# A helical minibinder against a Pseudomonas DUF3077 protein

The starting design is a 63-residue minibinder that lays two helices against a largely helical surface of a DUF3077 domain-containing protein from Pseudomonas.

Target sequence: MHTSDSPPITTAQGVVFHCTGDAHQQRALFCVVDGVPIGDALSSISDLLAPARAAVYAAAMGEQVLAGDSAWLVHHSLDSAKAVVDALIGTLNPP

Starting binder: SAREFFMGILNSFEKAEQAMKKKGLLEKYKDILISLLDAHIFAASGAGVNISEEVEKLKNKVQ

The predicted pose of the binder on its target:
């Protein structure tokens, strides 16, 4: 009687990252927007990792120094990419 | 520690692979997942963290 429909795989609500403030406040500055289709989310993860990889590569080749602000940007890109992956997991494998 | 940070990200990729496999979506997304894992190995190596063995195990599951 039924044709099988799968719901679209999108980012889950409520995934936050970039904790700021002192240890007692545990505030997250950023949140992954819910409802982003998995294909777009994966492309965004790739876009976040590519410049992080390039910055590390440039430092490994001696072309730039990866310290201070540039190291924080790499960390932020990786933190963001992880959050997007976690948001996809929230829909793929809900509690 | 830096190793815990990079391993945490790898663990998220592994959970995503498992969930994609269960949903029958792994074949559709495996190429991009492989490219993300390769980028992650390289990012970790720049921080002095060697996770290549762990990542290769996951890449084998993706193939």
């Amino acid at each position: 009687m039924h044709t099988s429909d799968s719901p679209p795989i999108t980012t889950a609500q409520g995934v936050v990252f970039h904790c700021t403030g002192d240890a007692h406040q545990q505030r997250a500055l950023f949140c992954v927007v819910d409802g982003v289709p998995i294909g777009d989310a994966l492309s965004s993860i790739s876009d976040l990792l590519a410049p992080a990889r390039a910055a590390v590569y440039a430092a490994a080749m001696g072309e730039q120094v990866l310290a201070g602000d540039s190291a924080w940007l790499v960390h932020h890109s990786l933190d963001s990419a992880k959050a997007v992956v976690d948001a996809l997991i929230g829909t793929l494998n809900p509690p | 520690s830096a190793r815990e940070f990079f391993m945490g990200i790898l663990n998220s990729f592994e959970k995503a692979e498992q969930a994609m496999k269960k949903k029958g979506l792994l074949e559709k997304y495996k190429d991009i997942l492989i490219s993300l894992l390769d980028a992650h190995i390289f990012a970790a190596s720049g921080a002095g963290v060697n996770i290549s063995e762990e990542v290769e195990k996951l890449k084998n599951k993706v193939q």

The binder's first helix follows the target from His75 to Leu92, while its second mainly covers the stretch from Ile38 to Tyr57. All structures and changes in binding here are computed, with no measurement to confirm them. Each variant carries one mutation and is compared with the template, the best design up to that point.

## The middle of the interface

The first variant changes binder leucine 36, which rests against target Ile45, Ser46 and Leu49, to glutamine. Predicted affinity goes up sharply. Gln36 still touches Ile45 and Leu49, and it hydrogen-bonds to Ser46 and the backbone of target Leu42. Binder Ser12 also gains a hydrogen bond to target Lys82. The amide probably satisfies polar groups that leucine can only cover. This variant becomes the template.

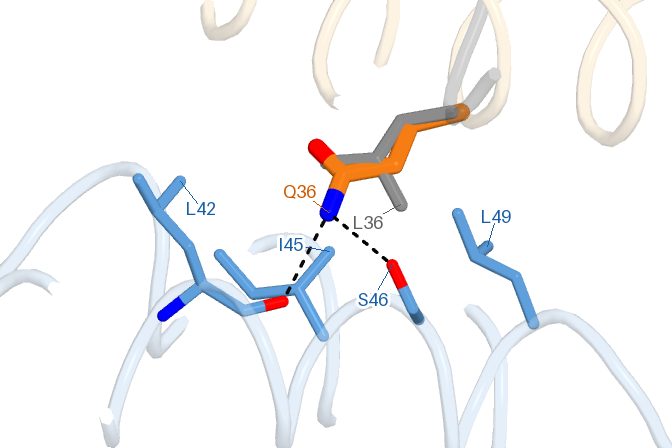
Leucine 36 (gray) to glutamine (orange), with target Leu42, Ile45, Ser46 and Leu49 in blue. Each close-up shows one of several predicted models, with close polar atoms joined by dashes; a bond that most other predictions lack is treated as absent in the text.

Mutating binder glutamine 36 to methionine replaces the amide bonded to target Leu42 and Ser46. Modelled affinity stands below that of the template. Met36 touches target Leu42, Ile45 and Leu49 but makes neither hydrogen bond, suggesting that nonpolar contact does not repay their loss.

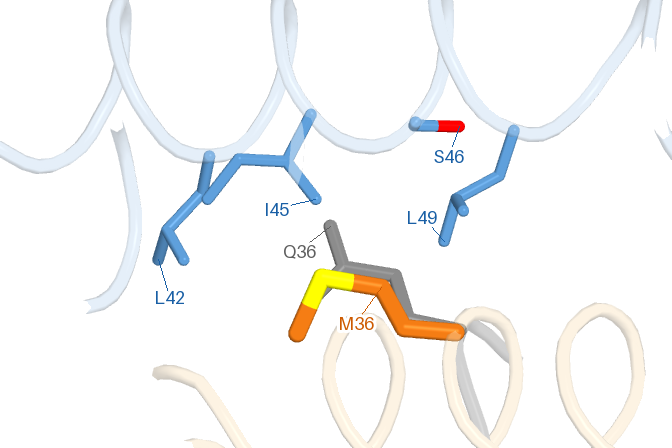
Glutamine 36 to methionine, beside target Leu42, Ile45, Ser46 and Leu49.

Binder serine 12, which hydrogen-bonds to target Lys82 and Asp86 and touches Val85, changes to asparagine. Engagement with the target is predicted to fade sharply. No reliable bound arrangement emerges, so the new contacts are unknown. The longer side chain may not fit the spacing that serves the hydroxyl.

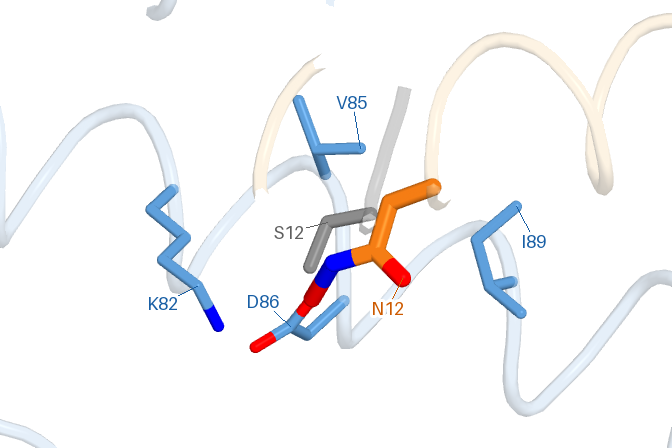
Serine 12 to asparagine, near target Lys82, Val85, Asp86 and Ile89.

The binder is altered from glutamine 36 to isoleucine, at the site that hydrogen-bonds to target Leu42 and Ser46. Its computed grip loosens. Ile36 keeps only the contacts with target Ile45 and Leu49, and binder Ser12 loses target Lys82. Missing hydrogen bonds are again the likely cost, and Gln36 stays.

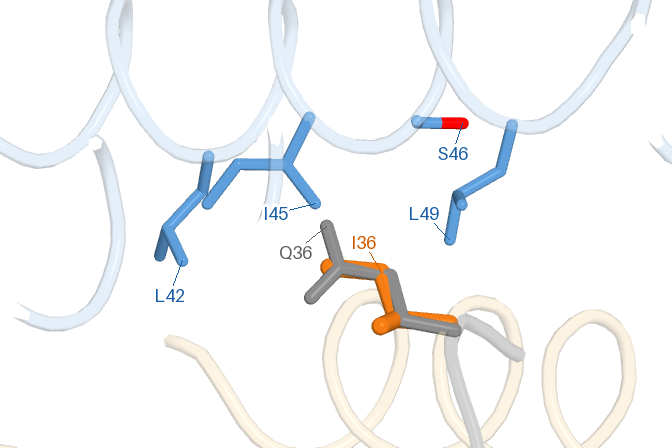
Glutamine 36 to isoleucine, among target Leu42, Ile45, Ser46 and Leu49.

## The patch around target Tyr57

Binder phenylalanine 42, lying against target Arg53, Val56 and Tyr57, changes to lysine. Introducing it greatly lowers predicted affinity, and the complex cannot be modelled with confidence. The ring probably supplies a broad nonpolar surface, whereas lysine would bring a positive charge close to Arg53.

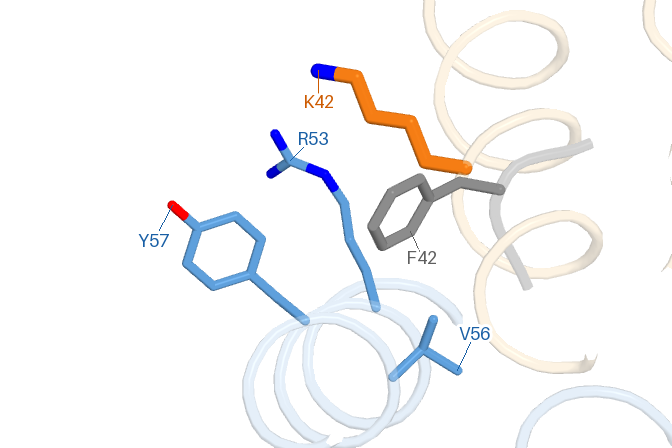
Phenylalanine 42 to lysine, with target Arg53, Val56 and Tyr57.

## Around target Ile89 and Leu92

In the template, binder methionine 20 bridges target Leu42 and Leu92. With its mutation to serine, predicted affinity goes down steeply. The binder's placement becomes uncertain, but a short polar side chain would plausibly leave a gap between the two leucines.

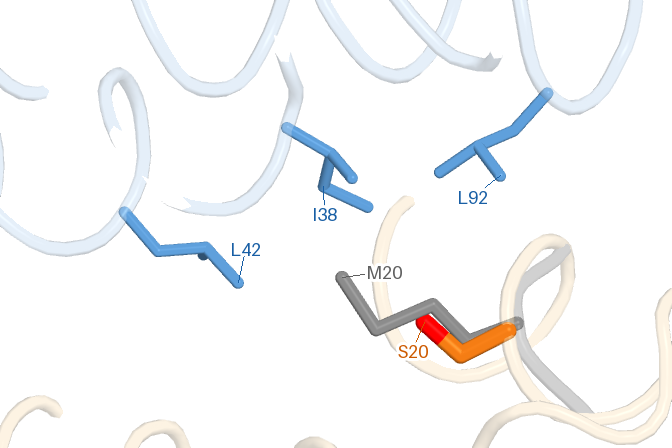
Methionine 20 to serine, laid onto the template's pose, near target Ile38, Leu42 and Leu92.

Binder lysine 23, also in contact with target Leu92, changes to methionine. Computed affinity stands far below that of the template, and there is no trustworthy structure to inspect. The old contact does not explain this, since methionine could also lie against leucine. The lysine's charge may matter.

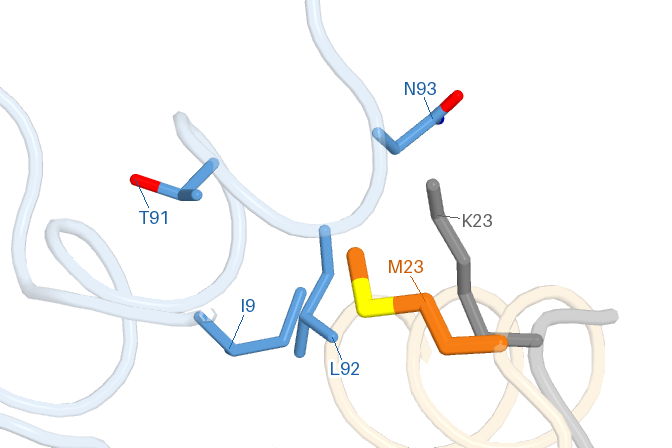
Lysine 23 to methionine, overlaid on the template's pose, with target Ile9, Thr91, Leu92 and Asn93.

Binder alanine 19, another neighbor of target Leu92, changes to valine. This variant's engagement is expected to fade markedly. Its position on the target is unresolved, though a branched side chain may crowd a spot suited to a methyl group. The template keeps Ala19.

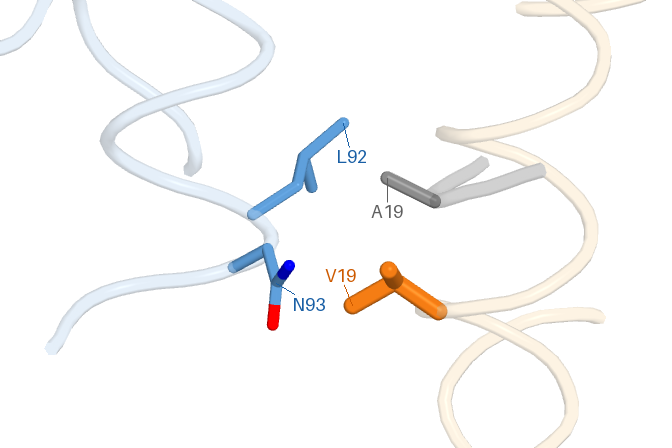
Alanine 19 to valine, next to target Leu92 and Asn93.

The binder is altered from alanine 16, which touches target Ile89, to leucine. Its predicted grip tightens greatly. Leu16 reaches target Val85 and Leu88 as well as Ile89, probably filling nonpolar space that alanine leaves open. Binder Leu25 gains contact with target Ile9, while binder Met20 loses target Leu92. The template now carries Leu16 and Gln36.

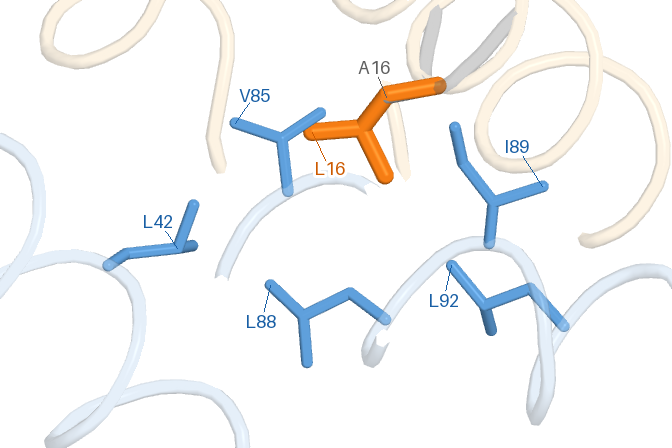
Alanine 16 to leucine, among target Leu42, Val85, Leu88, Ile89 and Leu92.

## Beside target His75 and Leu78

Binder phenylalanine 6, resting on target Leu78, changes to leucine. Introducing the smaller residue keeps predicted affinity about the same. Leu6 only grazes Leu78, and binder Gln36 adds contact with target Ser46. The ring appears dispensable, but without a gain the template is unchanged.

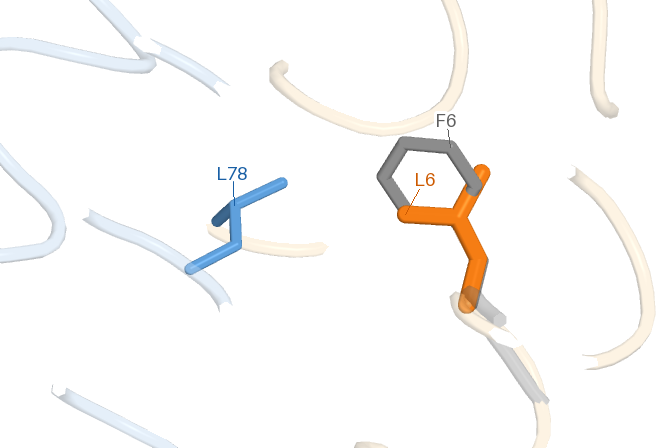
Phenylalanine 6 to leucine, beside target Leu78.

Binder phenylalanine 5, which covers target His75 and Leu78, changes to aspartate. Predicted affinity goes down. Asp5 makes only glancing contact with His75, and binder Ala43 also loses Leu78, although binder Gln36 adds contact with target Ser46. A short, charged side chain probably covers this patch poorly.

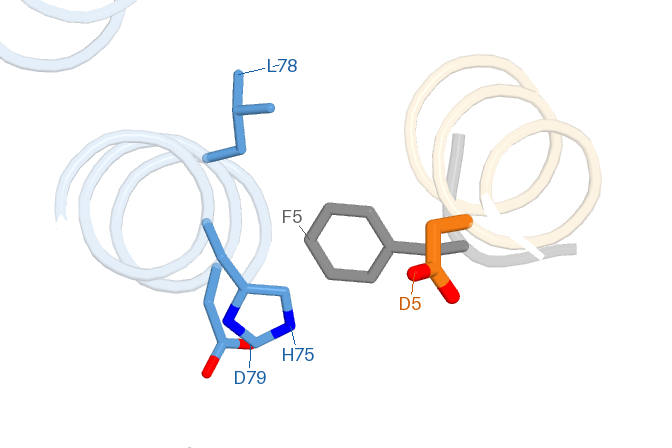
Phenylalanine 5 to aspartate, near target His75, Leu78 and Asp79.

## Along the binder's second helix

Binder isoleucine 32, which leans on target Leu42, changes to tyrosine. Modelled affinity stands roughly level with that of the template. Tyr32 keeps Leu42 and adds target Ser43, while binder Phe13 picks up target Ile45. The extra contact seems to be worth little, and the mutation is not kept.

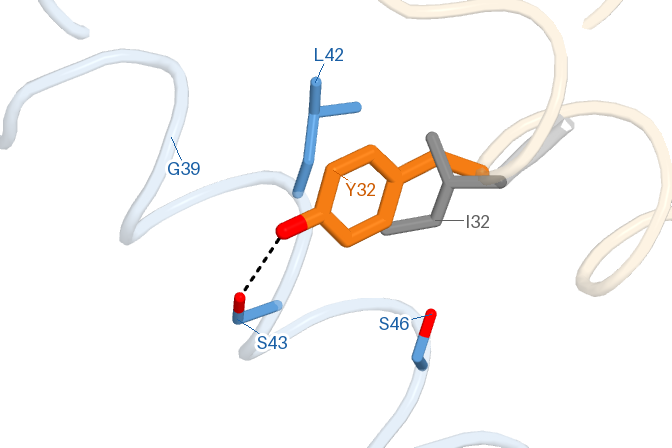
Isoleucine 32 to tyrosine, with target Gly39, Leu42, Ser43 and Ser46.

Binder glutamine 36, hydrogen-bonded to target Ser46 and the Leu42 backbone, changes to aspartate. Engagement is predicted to remain about steady. Asp36 loses the backbone bond but keeps the one to Ser46 and still touches target Leu49. Nearby, binder Phe13 and Ala39 gain contacts as binder Ile32 loses Leu42. The Ser46 bond may be what sets glutamine and aspartate apart from the nonpolar residues tried here. Gln36 is retained.

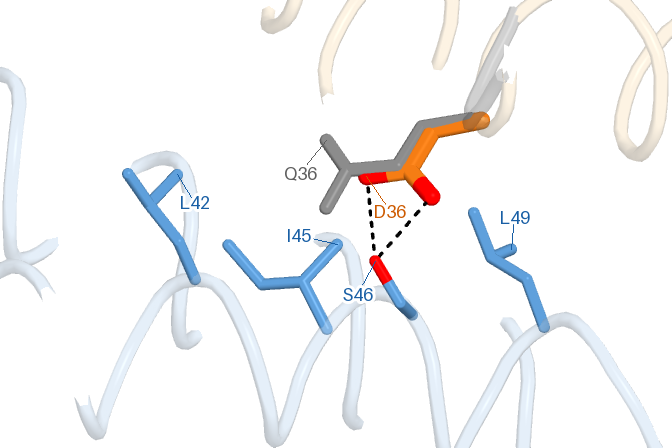
Glutamine 36 to aspartate, facing target Leu42, Ile45, Ser46 and Leu49.

The binder is altered from isoleucine 32 to threonine, at its contact with target Leu42. Its computed grip stays much as it was. Thr32 merely brushes target Leu42 and Ser46, which suggests that close packing here contributes little.

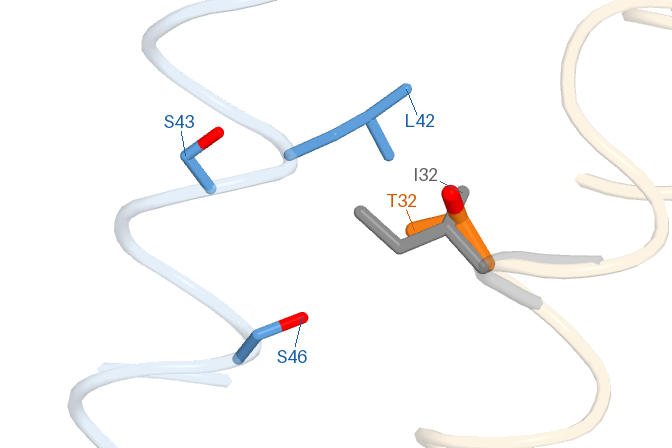
Isoleucine 32 to threonine, near target Leu42, Ser43 and Ser46.

Mutating binder isoleucine 32 to valine trims one carbon from the side chain against target Leu42. Introducing it leaves expected affinity about the same. Val32 lightly touches target Leu42 and Ser46, and binder Ala39 gains target Arg53. The position appears tolerant of both size and polarity, and Ile32 stays.

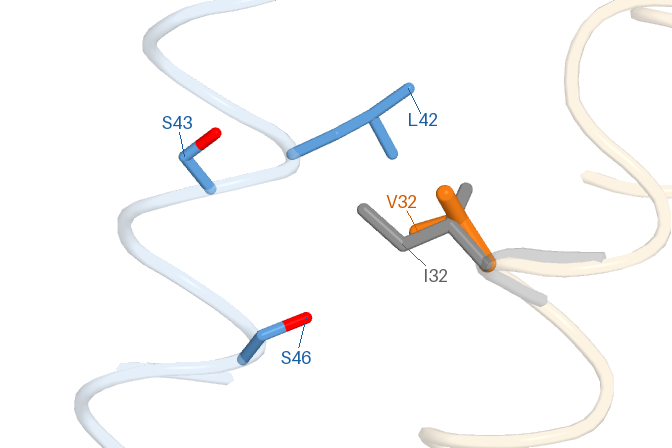
Isoleucine 32 to valine, beside target Leu42, Ser43 and Ser46.

Binder alanine 43, touching only target Leu78, changes to isoleucine. Predicted affinity goes up. Ile43 keeps Leu78 and extends to target Leu49, Ala52 and Arg53, probably filling space between the two helical stretches of the target. This mutation is kept.

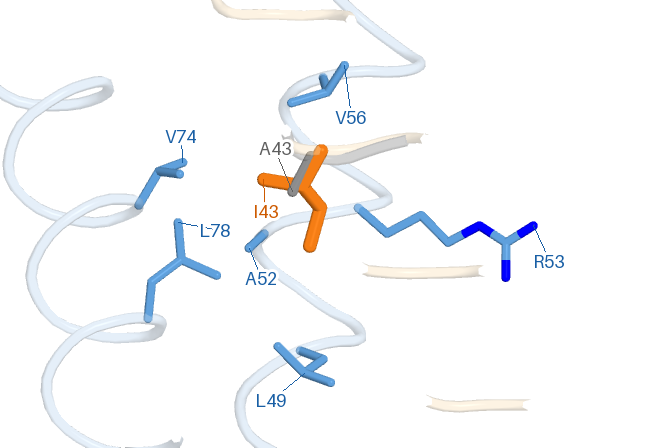
Alanine 43 to isoleucine, among target Leu49, Ala52, Arg53, Val56, Val74 and Leu78.

## The interface as a whole

The best design combines leucine 36 to glutamine, alanine 16 to leucine and alanine 43 to isoleucine. Its predicted binding is far better than that of the starting design, and its interface is modelled with confidence.

Final binder: SAREFFMGILNSFEKLEQAMKKKGLLEKYKDILISQLDAHIFIASGAGVNISEEVEKLKNKVQ

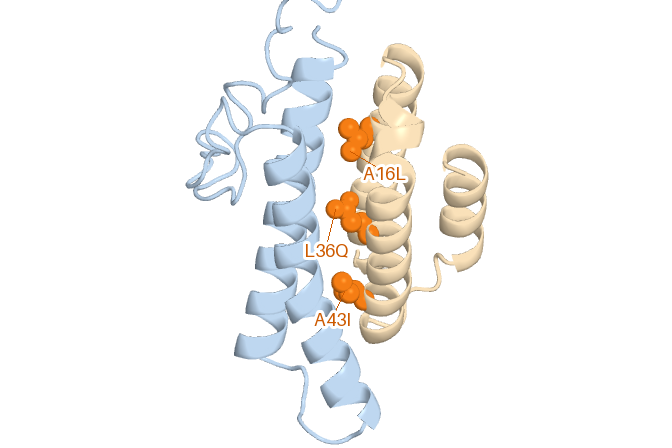
The final complex, with the target pale blue, the binder pale orange and the mutated side chains Leu16, Gln36 and Ile43 as orange spheres.

The predictions favor a largely nonpolar binder face with well-placed hydrogen bonds. Larger aliphatic side chains suit binder position 16, against target Val85 and Ile89, and position 43, between target Leu49 and Leu78. Binder position 36 favors a hydrogen-bond partner for target Ser46, either glutamine or aspartate, over leucine, isoleucine or methionine.

They also favor keeping the binder's rings at Phe5 and Phe42, the small hydroxyl of Ser12, the compact Ala19, and the long side chains of Met20 and Lys23. Each rests on a single comparison, which argues against aspartate at 5, lysine at 42, asparagine at 12, valine at 19, serine at 20 and methionine at 23. Binder positions 6 and 32 leave more freedom, accepting the substitutions tried with little predicted gain or loss.